Mutational analysis of a minibinder against a Rhodobacterales glutaredoxin

Target, glutaredoxin from Rhodobacterales: MRKIFSQKNLHPNISKQVLEYHKEVINEVEEAIEENQIVIVGMRWNDAVWQAKRNFRKAGKKFKYLEYGSYTNGWRKRLALKMWSGWPTFPMIFIDQKLIGGNSDLRKLLKSDKL

Starting binder, a 94-residue miniprotein: NFEMDIVIPFIKGAARIVLGMPDEEFTDEIVEEFIEELENLADLVKDSNPEAYEILRDIIRKLKNKEITMRQAVRALLRDFSKFDPSLLDFLNQ

Backbone model:
Amino acid sequence: MRKIFSQKNLHPNISKQVLEYHKEVINEVEEAIEENQIVIVGMRWNDAVWQAKRNFRKAGKKFKYLEYGSYTNGWRKRLALKMWSGWPTFPMIFIDQKLIGGNSDLRKLLKSDKL
Amino acid sequence: NFEMDIVIPFIKGAARIVLGMPDEEFTDEIVEEFIEELENLADLVKDSNPEAYEILRDIIRKLKNKEITMRQAVRALLRDFSKFDPSLLDFLNQ
Repeated sequence: MRKIFSQKNLHPNISKQVLEYHKEVINEVEEAIEENQIVIVGMRWNDAVWQAKRNFRKAGKKFKYLEYGSYTNGWRKRLALKMWSGWPTFPMIFIDQKLIGGNSDLRKLLKSDKL
Repeated sequence: NFEMDIVIPFIKGAARIVLGMPDEEFTDEIVEEFIEELENLADLVKDSNPEAYEILRDIIRKLKNKEITMRQAVRALLRDFSKFDPSLLDFLNQ
């Protein structure tokens, strides 16, 4: 099983840099998760993001959508989000303050009616 | 060509979205966002791939002038960029 590198093991010379890397993006997502039952974090022109939004709409579920760039921009903000969540792809879907995964995980959850 | 590693995934993503939906789903705002992305892609390839740049410029012009729909633009992208990635033609054979 792959280990996650602990922030306590960051050398002091780089710890501020690492911990402050796009913290405003992370703070925005954390605030949205606190205020909304369902949050989708995504990017423009990504098929799975589009489908996740459609799937919640078809289920009659309200959600907050946060978009960070597209194929031509915003990759650093998206990198910060992947580093923060540990999830390597978009969308990142949060329900009741828990990361449930991407659209394939959402489809499983909706099929089982656990939402 | 590094730039094609950005352009081709965009075309595939756009194709999956646009060709899977009726045209009524694509509001004027969505079309504007699509044009904006095409303009950014054109800027990306302008110096390194003049052929790709000219393809993008032509499609952007037709979209802005309402000569083609967003669906027609995606189909043109798939066709015209297939010389860079032949798998794009698979989207046209649906």

The site comprises the target's loop residues Arg44, Trp45, Asn46 and Ser70 to Asn73, together with its helical residues Asp47, Trp50, Arg54 and Trp75. It thus offers both exposed aromatic rings and polar groups, which the starting binder approaches mainly through helices 1 and 2. Structures and outcomes alike are computed, with each effect derived by comparing modelled interfaces rather than by measurement. Each round mutates the best design so far, called the reference, and is judged against it.

Round 1. In complex with the target, the I30H/F34M variant has higher predicted affinity, and it becomes the reference. In binder helix 2, Ile30 only grazes target Trp45 and Trp50, whereas His30 packs against Trp50. Met34 keeps the contact that Phe34 makes with target Trp45, and binder Asn40 gains a hydrogen bond to target Thr72. A flat imidazole and a flexible thioether may both suit tryptophan rings, although their contributions cannot be separated.

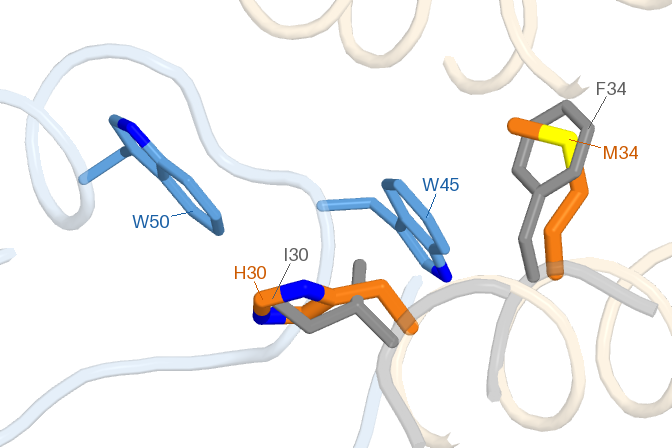
I30H/F34M beside target Trp45 and Trp50, with old side chains gray, new ones orange and target residues blue. These views use one predicted model apiece and draw its polar contacts as dashes; a bond that most other predictions lack is treated as absent in the text.

Round 2. For A14Q/E37K, predicted binding worsens greatly, and the reference stands. The variant cannot be placed reliably on the target, so only the old contacts are informative. Ala14 in binder helix 1 brushes target Trp45. Glu37 in binder helix 2 packs against target Trp45 and Thr72 and hydrogen-bonds to Ser70, Thr72 and the backbone of Tyr71 and Thr72. Lysine cannot accept hydrogen bonds through its side chain, and glutamine may be too large for position 14.

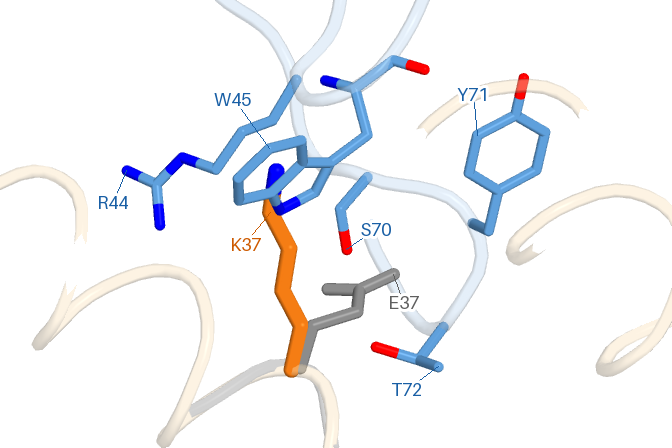
E37K laid onto the reference pose, with target Arg44, Trp45, Ser70, Tyr71 and Thr72.

Round 3. Consider next A14T/E37M, which is predicted to hurt binding severely and is discarded. Again, no dependable bound arrangement emerges. Methionine roughly matches the reach of binder Glu37 but lacks its carboxylate, suggesting that length alone does not satisfy the target loop. The branched threonine at binder position 14 could equally be responsible.

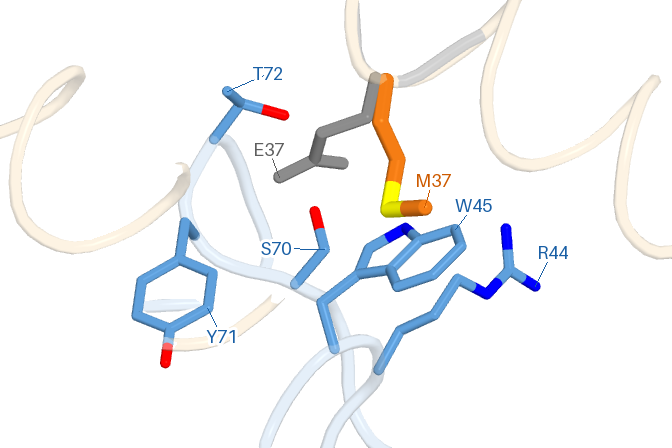
E37M superimposed on the reference pose, with target Arg44, Trp45, Ser70, Tyr71 and Thr72.

Round 4. The E36G/E37D change weakens modelled binding and is not kept. Gly36 gives up the salt bridge from binder Glu36 to target Arg44. Binder Asp37 forms its own bridge to Arg44 and hydrogen-bonds to target Trp45, Ser70 and Thr72, but loses the packing and backbone bonds of glutamate. Binder Ile17 also gains contact with target Asn46. The shorter acid may fall short of the loop backbone, while glycine may destabilize helix 2.

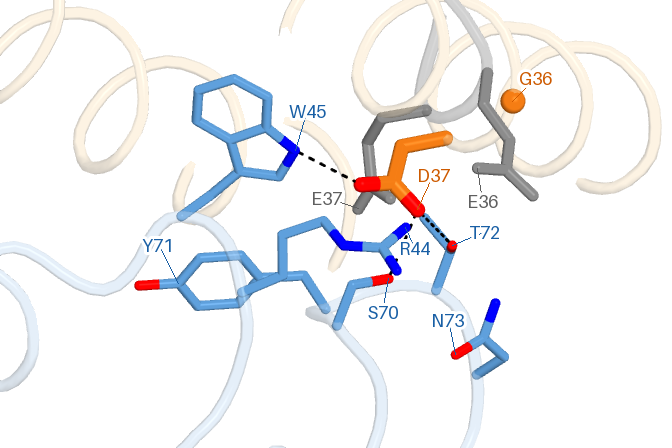
E36G/E37D with target Arg44, Trp45, Ser70, Tyr71, Thr72 and Asn73.

Round 5. If the binder takes on F10W/M21Y, its engagement with the target will likely be impaired, so the reference is retained. Trp10 in helix 1 contacts target Trp45 and Tyr71, as Phe10 does, and Tyr21 in the following loop adds target Arg54 to the Trp50 contact of Met21. Binder Ala14 now packs against target Trp45, and binder Glu25 pairs with Arg54. However, binder Glu33 loses its salt bridge to target Arg44, and binder Glu37 loses its bonds to the target backbone. The larger rings plausibly shift the binder at the expense of helix 2.

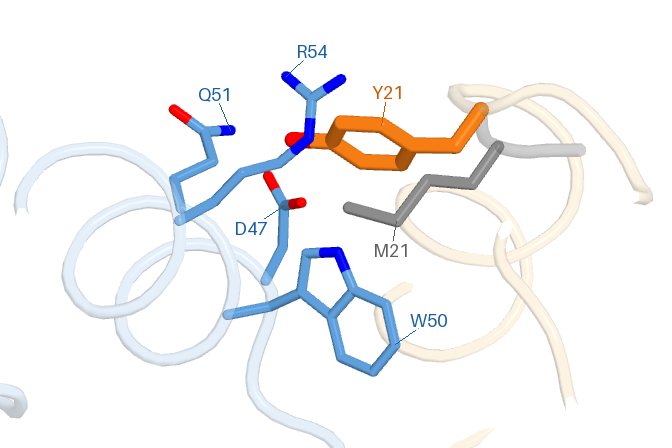
M21Y with target Asp47, Trp50, Gln51 and Arg54.

Round 6. The P9I/E33A variant has lower computed affinity and is set aside. Ile9 in binder helix 1 rests on target Tyr71, as Pro9 does. Ala33 in helix 2 still touches target Arg44 but cannot form the salt bridge of Glu33. That is the visible loss, although replacing a proline could also alter the shape of helix 1.

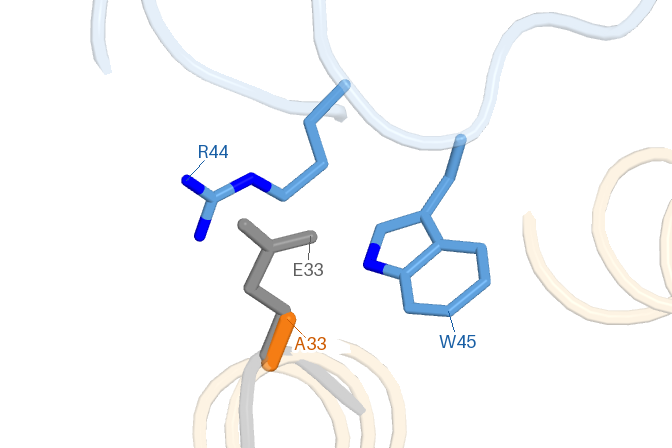
E33A beside target Arg44 and Trp45.

Round 7. With E33Q/N40D, predicted binding holds, and the reference is unchanged. Binder Gln33 packs against target Arg44 without a salt bridge, so that bridge appears dispensable and is unlikely to explain round 6 alone. Further along helix 2, Asp40 keeps the hydrogen bond and packing of Asn40 with target Thr72, consistent with both side chains offering an acceptor oxygen. Binder Glu37 loses its packing and side-chain bond with Thr72 at no evident net cost.

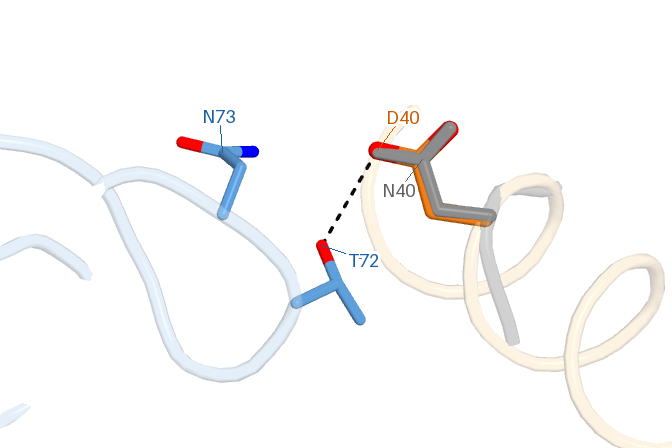
N40D beside target Thr72 and Asn73.

Round 8. A14Y/M34V is expected to hurt binding greatly and is dropped. Binder Tyr14 packs against target Trp45, which Ala14 only skims, and binder Val34 still contacts the same ring, so the contacts do not explain the result. Tyrosine may crowd the interface, or the short, branched valine may support Trp45 and its own helix less well than methionine.

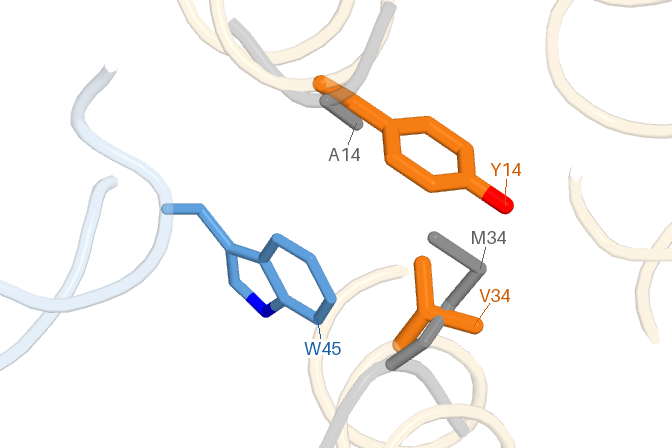
A14Y/M34V around target Trp45.

Round 9. The I6Y/E37P change sharply reduces predicted binding and is not adopted. The modelled complex is too uncertain to yield new contacts. In the reference, Ile6 of binder helix 1 lightly touches target Tyr71, Thr72 and Trp75, where tyrosine would need more room. Proline removes the carboxylate of binder Glu37 and probably distorts helix 2.

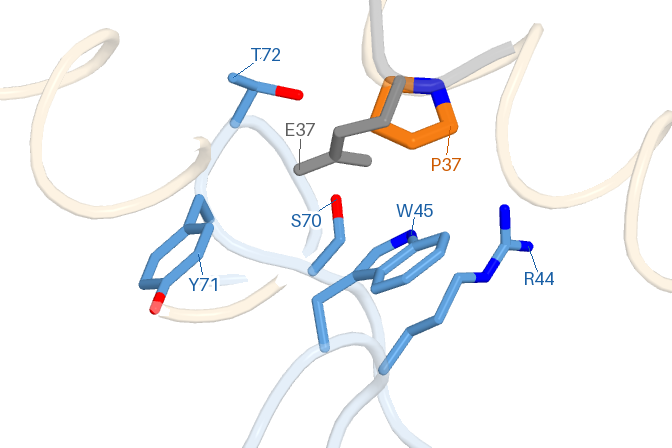
E37P laid onto the reference pose, with target Arg44, Trp45, Ser70, Tyr71 and Thr72.

Round 10. If the binder carries F2Y/H30M, its engagement will likely be preserved, and the reference stays. Neither Phe2 nor Tyr2, at the start of binder helix 1, makes lasting contact with the target. Binder Met30 packs against target Trp50 as His30 does, although binder Phe26 loses contact with that ring. Position 30 therefore seems to need suitable packing more than an imidazole specifically.

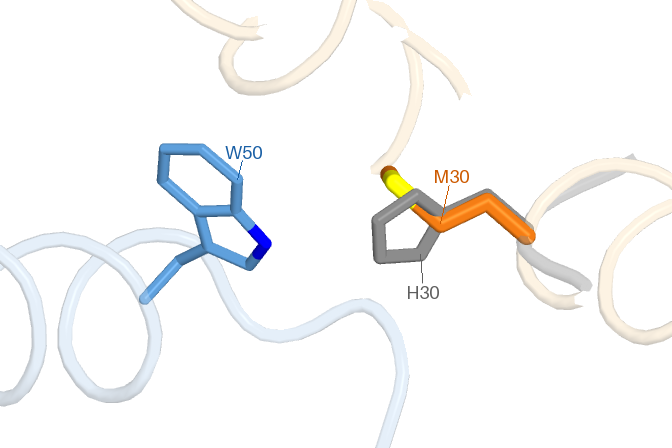
H30M beside target Trp50.

Round 11. The R16Y/E33I variant has far lower predicted affinity and is discarded. Its position on the target is unresolved. In the reference, Arg16 of binder helix 1 lies against target Asp47, and binder Glu33 pairs with target Arg44. Both mutations put more hydrophobic side chains opposite charged groups, which may be unfavorable, but neither is tested alone.

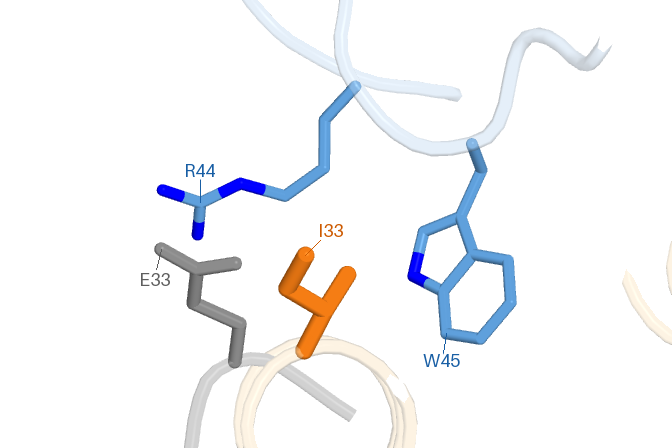
E33I beside target Arg44 and Trp45.

Round 12. For R16E/H30Y, modelled binding worsens greatly, leaving the reference in place. Binder Glu16 still touches target Asp47, but now brings like charges together. Binder Tyr30 packs against target Trp45 instead of Trp50. Binder Phe26 also loses Trp50, and binder Glu36 loses its salt bridge to target Arg44. Repulsion and reduced coverage of Trp50 are both plausible causes.

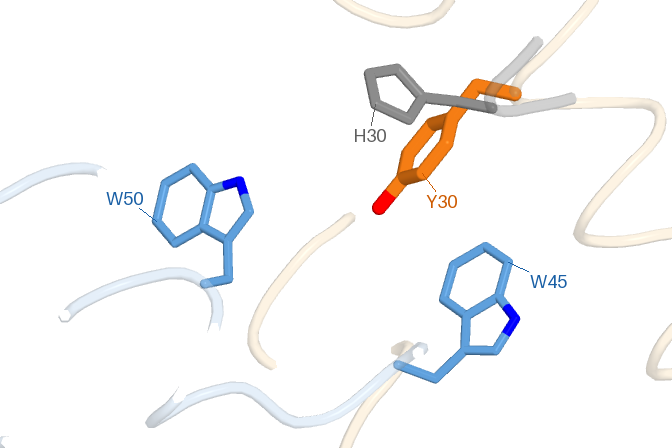
H30Y with target Trp45 and Trp50.

Round 13. Consider P9Q/V18I, which leaves predicted binding about the same and is not carried forward. Binder Gln9 keeps the contact of Pro9 with target Tyr71, suggesting that proline is not essential there. Ile18, later in helix 1, remains as peripheral to target Trp45 as Val18. Binder Glu37 loses its side-chain bond to target Thr72, a loss again apparently tolerated.

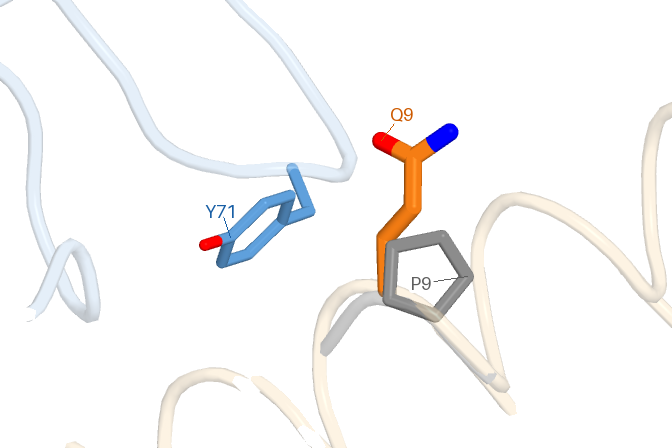
P9Q beside target Tyr71.

Round 14. The G13N/E32K change helps predicted binding and provides the new reference. Gly13 in binder helix 1 makes only glancing contact with target Trp45 and Tyr71. Asn13 packs against target Asn46 and Tyr71 and hydrogen-bonds to Tyr71 and the backbone of Asp47. Its compact amide, both donor and acceptor, seems well suited to linking these two target segments. Binder position 32, in helix 2, has no persistent target contact as either residue, so Asn13 is the likelier source of the gain, though it is not isolated.

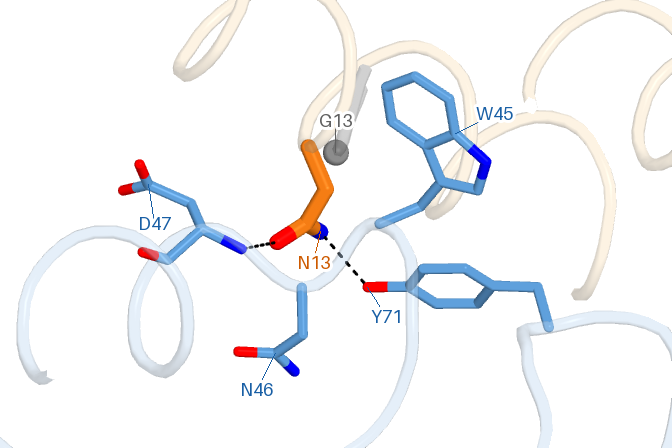
G13N with target Trp45, Asn46, Asp47 and Tyr71.

Round 15. If the binder takes on V7A/S48V, its engagement will likely be enhanced, and this variant becomes the reference. Neither position 7 in binder helix 1 nor position 48 in a binder loop holds a target contact, before or after mutation. Binder Ile6, however, now packs against target Thr72. The effect is presumably indirect, perhaps because the smaller, helix-favoring alanine lets its neighbor settle closer.

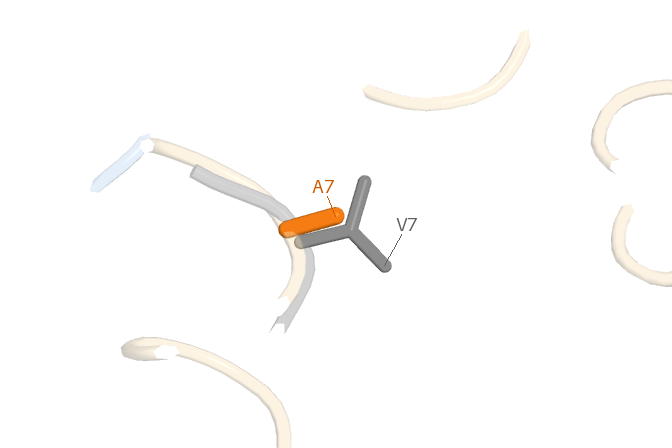
V7A, with no target residue near enough to be drawn.

Round 16. The A7V/S87T variant has reduced computed affinity and is not kept. Binder positions 7 and 87, the latter in helix 5, remain out of regular contact with the target. Restoring Val7 while retaining Val48 coincides with loss of the packing between binder Ile6 and target Thr72. This supports an indirect role for Ala7, although a cost from Thr87 cannot be excluded.

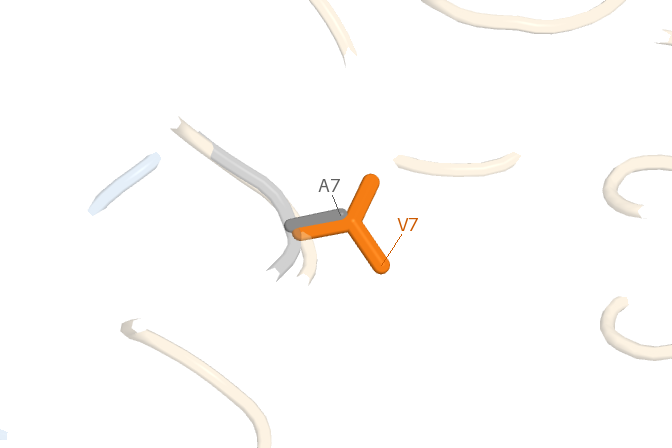
A7V, with no target residue within drawing distance.

The best design overall is that of round 15, carrying V7A/G13N/I30H/E32K/F34M/S48V. It is predicted to bind far better than the starting design, with a confidently modelled interface.

Final binder: NFEMDIAIPFIKNAARIVLGMPDEEFTDEHVKEMIEELENLADLVKDVNPEAYEILRDIIRKLKNKEITMRQAVRALLRDFSKFDPSLLDFLNQ

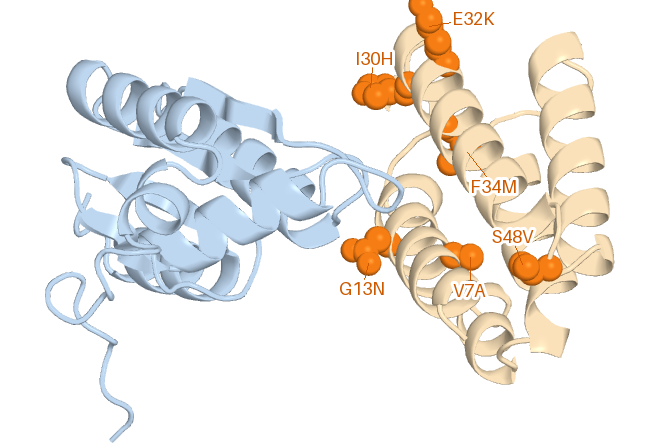
The whole final complex, with the target pale blue, the binder pale orange and side chains that differ from the start as orange spheres.

Taken together, the predictions favor a binder that covers the target's exposed rings with moderately sized side chains. Binder Phe10, Ile17 and Met34 meet target Trp45, while binder Ile17, Phe26 and His30 cover target Trp50, with methionine also tolerated at position 30. Binder Ile6, Pro9 and Phe10 pack against target Tyr71, and binder Ile6 and Leu41 against target Thr72. Alanine is preferred at binder position 7, apparently for indirect reasons.

Around this packing, the predictions favor specific polar partners: Glu37 for the target's Ser70 to Thr72 loop, a small amide at position 13 for target Tyr71 and the Asp47 backbone, and asparagine or aspartate at position 40 for target Thr72. They also favor keeping binder Arg16 opposite target Asp47, and binder Glu36 with either Glu33 or Gln33 opposite target Arg44. Although mutations are tested only in pairs, the modelled results argue against replacing Glu37, enlarging Ala14, placing an acid at position 16, making position 33 nonpolar, or introducing larger rings at positions 10, 21 and 30.